# Mutations in a minibinder against D-aminoacyl-tRNA deacylase

The target is D-aminoacyl-tRNA deacylase from Mesangiospermae.

Target sequence: MRAVVQRVLSASVEVEGRVVSAIGPGLLVLVGVHEADTDSDADYICRKVLNMRLFPNENTGKAWDQSVMQRNFEVLLVSQFTLYGILKGNKPDFHVAMPPAKAKPFYASLVEKFQRSYSADSVKDGVFGAMMKVSLVNDGPVTMQVDSPSLQGAAQSSNGDDGLLRDGEARVPKETC

Starting binder sequence: SEELTYPDEDGPLIMVQIQAKIRELKALRRQGKGSPALEQKLERLIDMFNEGYELELEEMQNQ

Computed backbone of the complex, before any changes:
């Protein structure tokens, strides 16, 4: 599972000329679901997104000190299968993305997980599979990428510039702590 | 290694089979068994997956 997280002053989703969801200060979260994702991947992404410290402390101004939950801010979730696009040439290859029939209920379960872990009033979503106009005012800018550890392209890594994620080598966690 | 066509007879659930075939062909390429014919088939399967994805999303909106 992959998320692109943007710190926003505001964000909204429009479908067919109507605003279907909107947030004030908080996080816009674009989520890609991998064909092999499980509930464990959803747990990881939910925990990381809700707890990442992307906000300054409201009292001290210390950068990177508070989470979206600590600031009592909002989360807008948007499904984005194209986050799993692979570019060998200029034509994208999306074949590792979870197919829509399976992805729709899986994504709905992810939204519910966010709502249970934070609050139903602070977590909003778009319309799965719709053509969405996503508007945002990025605050910074601040953008983060998060991959769940089981499937962050370990086989092929479109970002193979980590260079070291070969299964047969450089496995840093060789029990060294 | 059967010839894949457009999934008109097998219906929309072919998406998973297209994914499996793409993985298979990419694995053969990694084993040094690549060919121009394999690359053409791989490109066609990727196009079928991408188009099938958009069509399936559109069908969901028409429920």
């Amino acid at each position: 599972m992959r998320a692109v997280v943007q710190r926003v002053l505001s964000a909204s989703v429009e479908v067919e000329g109507r605003v279907v969801s909107a947030i004030g200060p908080g996080l816009l979260v674009l989520v890609g679901v991998h064909e092999a994702d499980t509930d464990s991947d959803a747990d990881y992404i939910c925990r990381k997104v809700l707890n990442m410290r992307l906000f300054p402390n409201e009292n001290t101004g210390k950068a990177w000190d508070q989470s979206v939950m600590q600031r009592n801010f909002e989360v807008l979730l948007v499904s984005q299968f194209t986050l799993y696009g692979i570019l060998k040439g200029n034509k994208p290859d999306f074949h590792v993305a979870m197919p829509p029939a399976k992805a729709k209920p899986f994504y709905a379960s992810l939204v519910e997980k966010f709502q249970r872990s934070y609050s139903a009033d602070s977590v909003k979503d778009g319309v799965f599979g719709a053509m969405m106009k996503v508007s945002l005012v990025n605050d910074g800018p601040v953008t983060m990428q998060v991959d769940s550890p089981s499937l962050q392209g370990a086989a092929q890594s479109s970002n193979g510039d980590d260079g070291l994620l070969r299964d047969g080598e450089a496995r840093v966690p060789k029990e060294t702590c | 290694s059967e010839e894949l066509t457009y999934p008109d007879e097998d219906g929309p659930l072919i998406m998973v089979q297209i994914q499996a075939k793409i993985r298979e062909l990419k694995a053969l390429r990694r084993q040094g068994k690549g060919s121009p014919a394999l690359e053409q088939k791989l490109e066609r399967l990727i196009d079928m997956f991408n188009e099938g994805y958009e069509l399936e999303l559109e069908e969901m909106q028409n429920q």

All structures and binding effects described here are computed predictions, not measurements.

## F49H and E56D

Binder F49 rests against target F94 and H95, while binder E56 touches target P100 and hydrogen-bonds to the backbone of A101. With F49H and E56D, predicted binding is reduced, and the starting design remains the incumbent. The mutant cannot be placed reliably on the target. Histidine, smaller and more polar than phenylalanine, may cover the aromatic patch less well, but its effect is not separated from that of E56D.

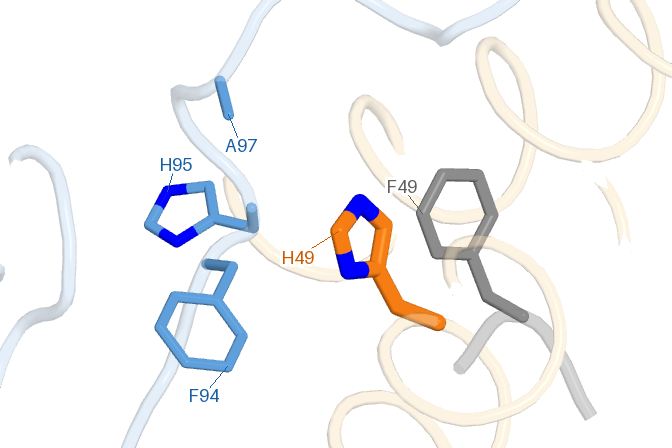
F49H beside target F94, H95 and A97, with the old side chain in gray, the new one in orange and target residues in blue. The close-ups each come from a single predicted structure, whose polar contacts are dashed; the text follows the consensus of the predictions, so the two can differ.

## Q19M and I22P

In the binder's first helix, Q19 touches target E35 and P99 and hydrogen-bonds to the backbone of H95 and A97. Binder I22 lies against target H95. Introducing Q19M and I22P gives a much lower predicted affinity and no dependable binding arrangement. Either mutation could be responsible: methionine lacks glutamine's hydrogen-bonding amide, and proline tends to break helices.

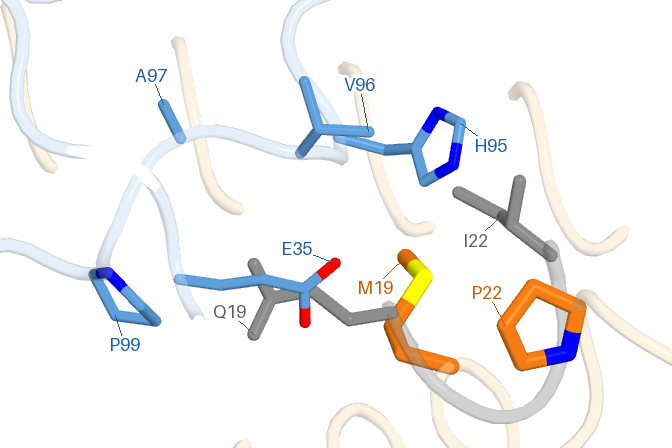
Q19M and I22P overlaid on the incumbent's pose, near target E35, H95, A97 and P99.

## K26I and N50P

K26I replaces a lysine that forms a salt bridge with target D93 and touches H95. N50P, in the second helix, replaces an asparagine that contacts target F94 and hydrogen-bonds to the backbone of P92 and F94. Predicted binding is sharply reduced, and the mutant's position is uncertain. Proline probably distorts the helix where it meets the target, and losing the lysine's charge may add to the cost.

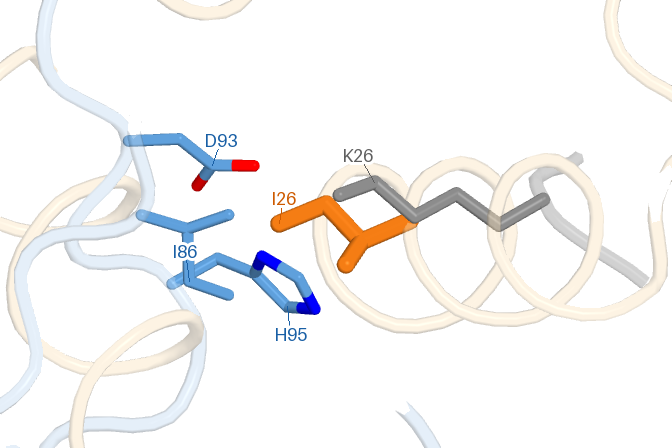
K26I overlaid on the incumbent's pose, near target I86, D93 and H95.

## F49Y and N50T

F49Y and N50T alter neighbouring binder residues, the first lying against target F94 and H95 and the second bonded to the backbone of target P92 and F94. Predicted binding is improved, and this mutant becomes the incumbent.

Y49 keeps the aromatic contacts and adds a hydrogen bond to the backbone of target A97. T50 retains the bond to F94 but not to P92. The binder shifts, so that its K26 trades the salt bridge with target D93 for a hydrogen bond to H95, which binder I46 now also touches. Tyrosine's hydroxyl is a plausible source of the gain, although neither mutation is tested alone.

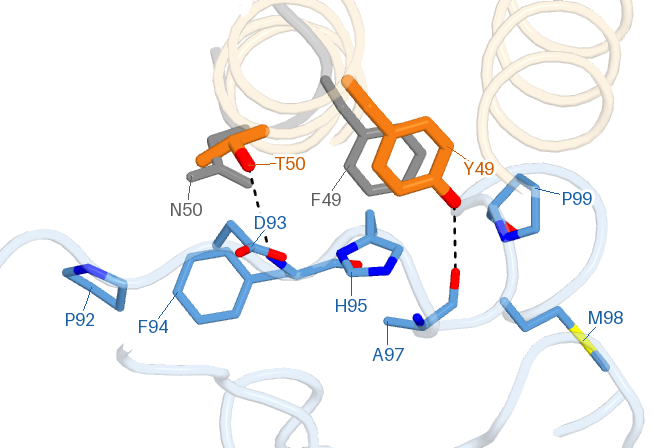
F49Y and N50T with target P92, F94, H95 and A97.

## Q19I and Q61I

Q19I and Q61I replace glutamines that hydrogen-bond to the target backbone, Q19 at H95 and A97 and Q61 at F128. Predicted affinity is lower than the incumbent's. I19 still touches target E35 and P99, and I61 still touches G129 and A130, but the hydrogen bonds disappear, as does the salt bridge from binder D47 to target K91. Nonpolar contact seems insufficient to replace these polar interactions.

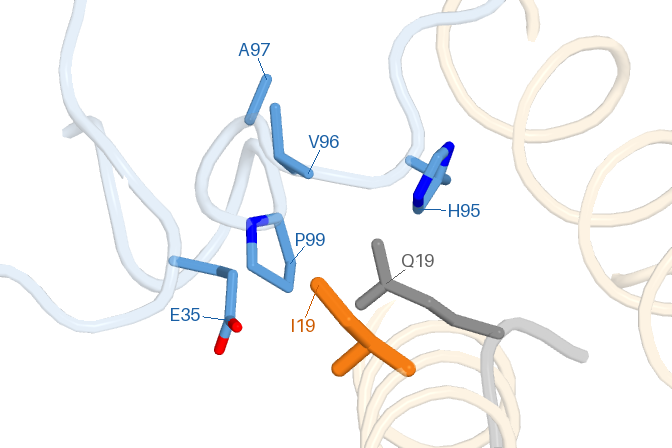
Q19I with target E35, H95, A97 and P99.

## M48L and E54L

M48L and E54L change second-helix residues that make no sustained contact with the target. The mutant has a higher predicted affinity, and both leucines are carried forward. L48 stays out of contact, whereas L54 reaches target F81. The binder shifts again: its Q61 bonds to the backbone of target G129 instead of F128, and its D47 loses the salt bridge to target K91. Hydrophobic cover for F81 may explain the gain, though either leucine could also stabilize the helix.

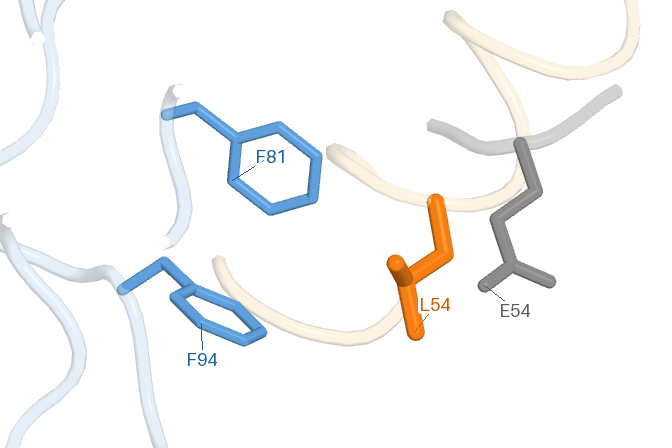
E54L with target F81 and F94.

## K26R and E56T

Binder K26 now hydrogen-bonds to target H95 and pairs with D162, while binder E56 touches target P100 and bonds to the A101 backbone. K26R with E56T leaves predicted binding greatly reduced. R26 and T56 still touch H95 and P100, respectively, but lose the polar interactions. The binder also moves, and its T50 no longer bonds to the backbone of target F94. Arginine's bulkier tip may fit poorly beside H95 despite the conserved charge, and threonine may weaken the helix.

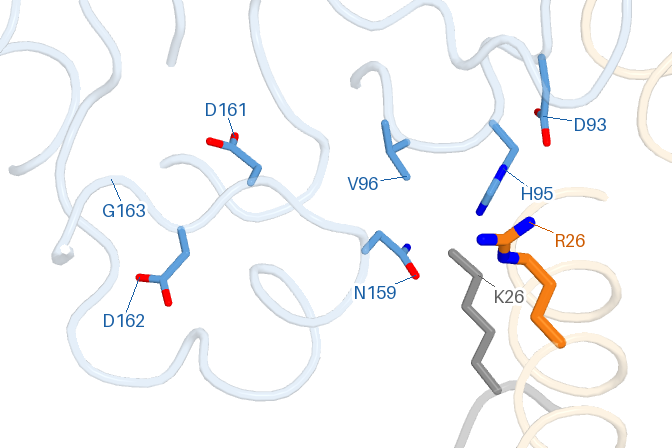
K26R with target D93, H95, D161 and D162.

## I14T, E56D, E59Y and M60I

I14T and E59Y affect residues without lasting target contacts. E56D shortens the side chain next to target P100 and A101, and M60I replaces a methionine lying against target P100, K104 and F128. Predicted binding is improved, so all four mutations enter the incumbent.

D56 keeps P100 but loses the hydrogen bond to A101, which therefore appears dispensable. I60 contacts P100, A101 and K104, forms a backbone hydrogen bond with K104 and leaves F128 to binder L57. Binder V16 gains contact with target P99, and the salt bridge from D47 to target K91 returns. T14 and Y59 remain unengaged. A better fit around P100 may be responsible, but no single mutation can be credited.

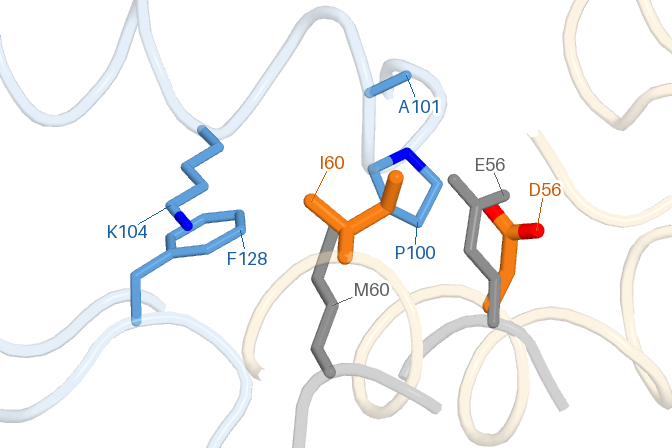
M60I and E56D with target P100, A101, K104 and F128.

## K26R, I46M, Y49H and T50W

K26R, I46M, Y49H and T50W cluster around one stretch of the target. K26 bonds to target H95, I46 touches D93 and H95, and Y49 and T50 bond to the backbone of A97 and F94, respectively. Predicted affinity is far lower, and no reliable complex emerges. Arginine at 26 and histidine at 49 have each appeared in an unfavorable mutant already, and tryptophan may crowd the threonine's site, but the cause is unresolved.

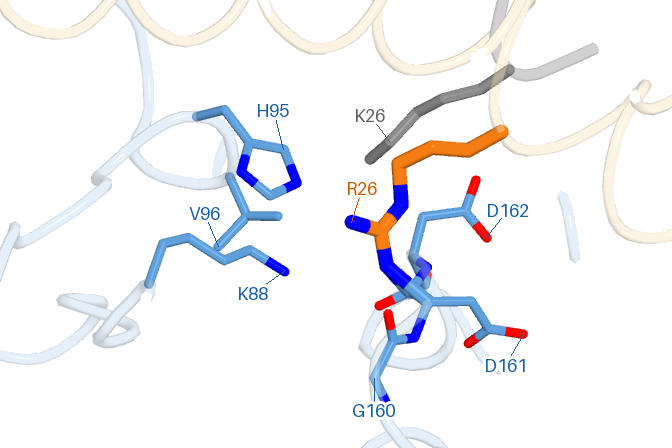
K26R with target K88, H95, D161 and D162.

## T50W and L57T

T50W enlarges the residue bonded to the backbone of target F94, and L57T shrinks one nestled among target F81, P100, F128 and G129. The pair strongly reduces predicted binding. W50 touches target F81, T82 and F94 but lacks the backbone bond, while T57 reaches only G129. The added aromatic surface apparently cannot make up for the lost hydrogen bond and the vacated hydrophobic site.

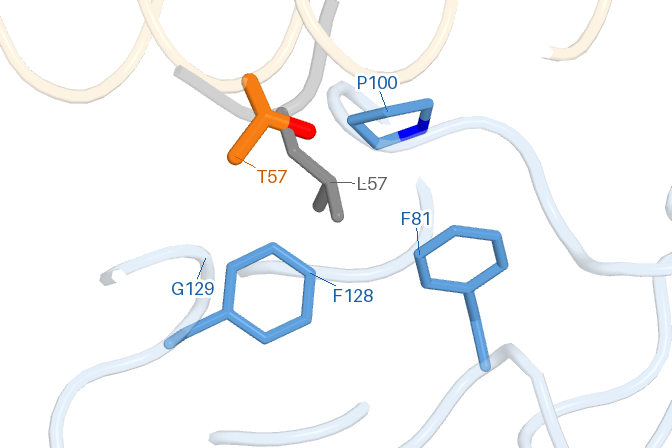
L57T with target F81, P100, F128 and G129.

## Q19Y and E58K

Q19Y replaces the glutamine bonded to the backbone of target H95 and A97, and E58K reverses the charge of a residue that only grazes target G129. Predicted affinity is much lower. Y19 retains contact with target E35 and P99 without the hydrogen bonds, and K58 meets target M131. As with isoleucine at 19, the missing amide is the likeliest explanation.

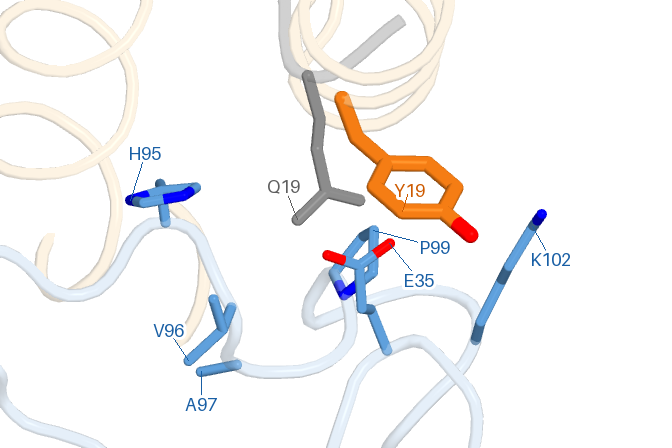
Q19Y with target E35, H95, A97 and P99.

## I22L and E51K

Binder I22 sits against target H95, and binder E51 makes only marginal contact with target K91. With I22L and E51K, predicted binding is reduced. L22 still touches H95, and K51 has no persistent partner. Farther away, binder I60 loses its hydrogen bond with target K104, and binder Q61 loses contact with target G129. The contacts at the mutated positions do not explain the result.

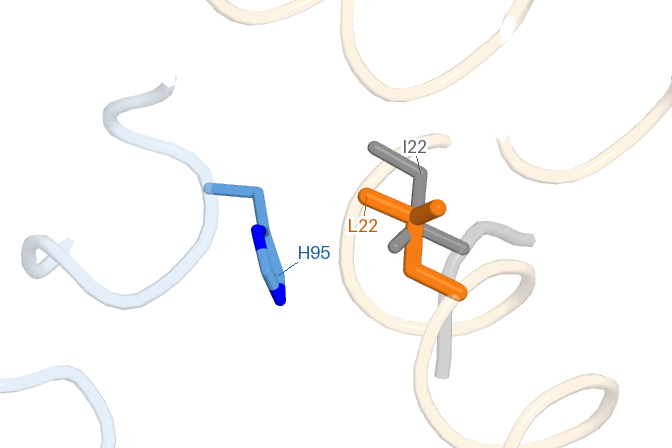
I22L with target H95.

## R29Y, Y53F, E58H and I60M

Y53F removes the hydroxyl from a tyrosine that bonds to the backbone of target M98 and lies among F81, A97, M98 and P100. I60M restores the methionine beside target K104, while R29Y and E58H change residues with little or no target contact. Predicted binding is greatly reduced.

F53 keeps the ring's contacts but not the bond to M98. M60 regains target F128 and loses the bond with K104, and neither Y29 nor H58 engages the target. The lost hydrogen bonds are plausible causes, even though binder Q61 recovers its bond to the F128 backbone.

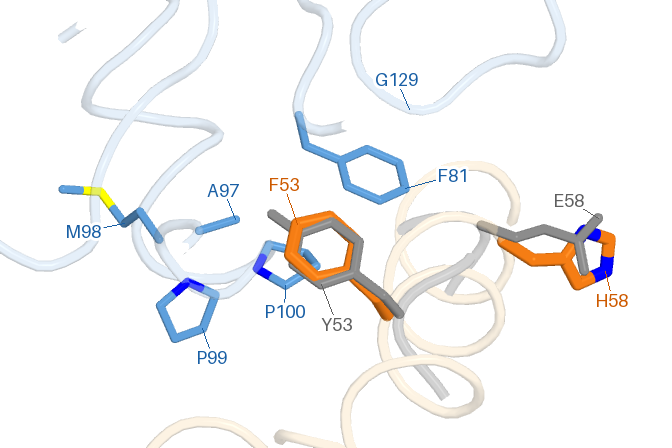
Y53F and E58H with target F81, M98, P100 and G129.

## I22H, K26S, Y49K and Q61L

I22H, K26S and Y49K replace residues that surround target H95, and Q61L changes one that touches target G129 and A130. This mutant's predicted affinity is far below the incumbent's, and its placement is unreliable. Removing the aliphatic side chain, the long lysine and the aromatic ring together probably dismantles the site that receives H95.

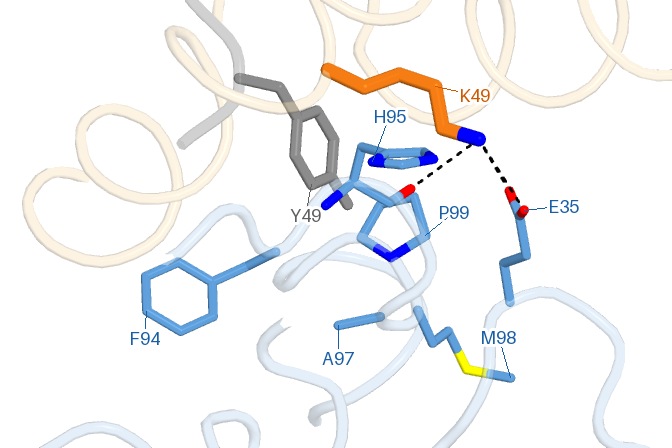
Y49K with target F94, H95 and A97.

## R30N and I46K

R30N removes an arginine paired with target D162, and I46K puts a positive charge where isoleucine touches target D93 and H95. Predicted affinity is higher, making this mutant the incumbent. N30 has no regular target contact, while K46 preserves the isoleucine's contacts and adds a salt bridge to target D161. Lysine probably suits the site because its hydrocarbon stem can lie against the target while its tip reaches an acidic loop. A contribution from R30N cannot be excluded.

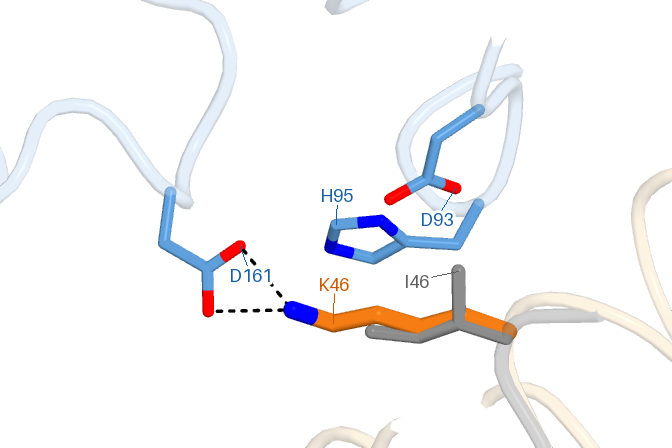
I46K with target D93, H95 and D161.

## V16Y, Q19R, I22L and K46N

V16Y enlarges a residue touching target P99 and K102, Q19R and I22L alter partners of target H95, and K46N removes the lysine paired with target D161. Predicted binding is sharply reduced, with no well-defined complex. Arginine may fail to reproduce glutamine's bonds to the target backbone, and asparagine cannot form a salt bridge, but the individual effects are unknown.

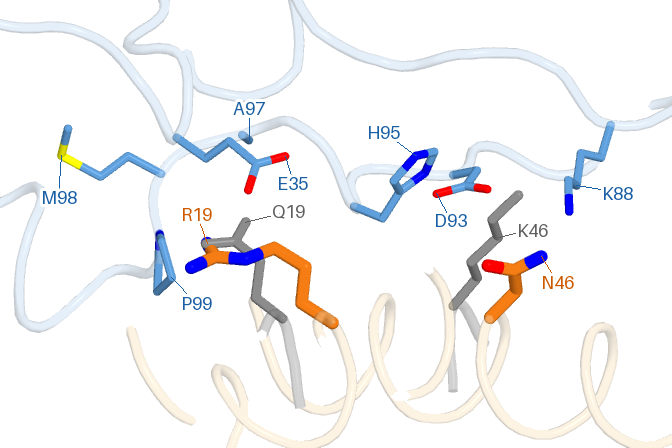
Q19R and K46N with target E35, D93, H95 and A97.

## E3P, Q19F, D47S and D56S

Binder E3, in a loop, touches target A101. Binder Q19 bonds to target H95 and A97, D47 pairs with K91, and D56 touches P100. Combining E3P, Q19F, D47S and D56S yields a much lower predicted affinity. The new contacts cannot be assigned with confidence, but the result fits the pattern of every other mutant lacking Q19. Losing the charge at 47 may also matter.

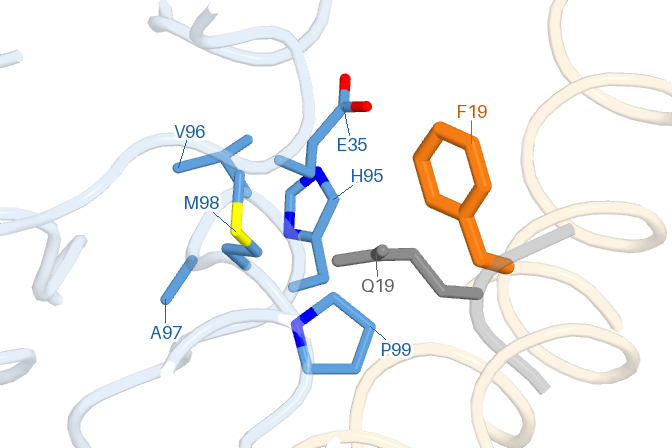
Q19F with target E35, H95, A97 and P99.

## E3M, K26N, D47W and L57H

E3M changes the loop residue beside target A101, K26N replaces the lysine bonded to target H95 and D161, and D47W removes the partner of target K91. L57H substitutes the leucine among target F81, P100, F128 and G129. Predicted binding is heavily reduced, and the mutant finds no convincing position. A polar histidine in this hydrophobic site may compound the loss of the charged side chains.

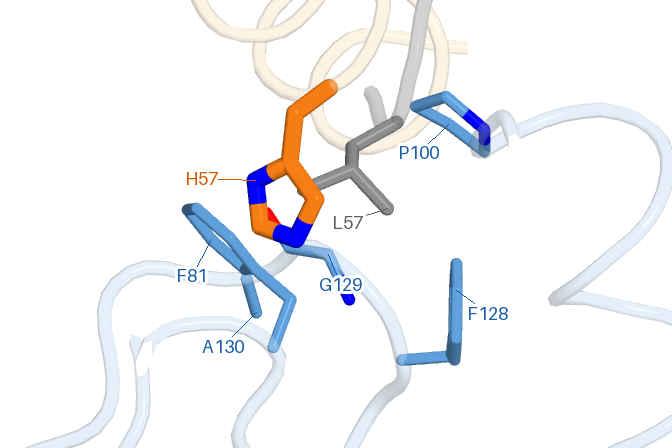
L57H with target F81, P100, F128 and G129.

## Y53E and L54M

Y53E and L54M replace residues that cover target F81, with Y53 also touching A97 and P100 and bonding to the M98 backbone. Predicted affinity is far lower. E53 still meets F81 and P100 but loses A97 and the hydrogen bond, and M54 merely brushes target F81 and M131. Binder I60 also loses its bond with target K104. A carboxylate is probably a poor substitute for an aromatic ring on this nonpolar surface.

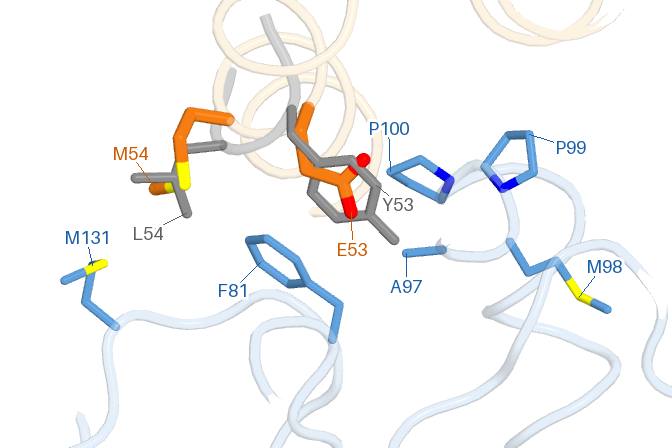
Y53E and L54M with target F81, A97, M98, P100 and M131.

## The final design

The best design is the incumbent established by R30N and I46K. It also carries I14T, M48L, F49Y, N50T, E54L, E56D, E59Y and M60I. Its predicted binding is greatly improved over that of the starting design, and its interface is modelled with confidence.

Final binder sequence: SEELTYPDEDGPLTMVQIQAKIRELKALRNQGKGSPALEQKLERLKDLYTEGYLLDLEYIQNQ

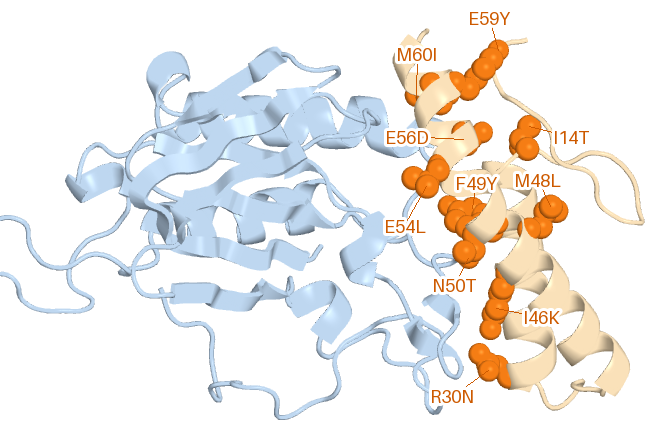
The final complex, with the target in pale blue, the binder in pale orange and side chains that differ from the start as orange spheres.

## What this target wants from a binder

The predictions favor side chains that hydrogen-bond to the target backbone from F94 to M98. On the binder, these are glutamine at 19 for H95 and A97, a small polar residue such as threonine at 50 for F94, and tyrosines at 49 and 53 for A97 and M98. The tyrosines also supply rings that lie against the target's aromatic residues.

Beside these bonds, the predictions favor aliphatic residues. Binder L54 and L57 cover target F81, with L57 extending to P100 and F128, while binder I60 meets P100, A101 and K104, and I22 rests on H95. Complementary charges complete the interface: binder K26 and K46 sit by target H95 and D161, binder R23 and R29 pair with target E35 and D161, and binder E43 and D47 pair with target K88 and K91.

The predictions disfavor proline within the helices, replacing binder Q19 or K26, losing the tyrosine at 49 or 53, tryptophan at 50 and polar residues at 57. Even conservative changes such as K26R and Y53F appear only in mutants with much lower predicted affinity. Because every mutant combines mutations, these preferences are inferred from recurring patterns and modelled contacts.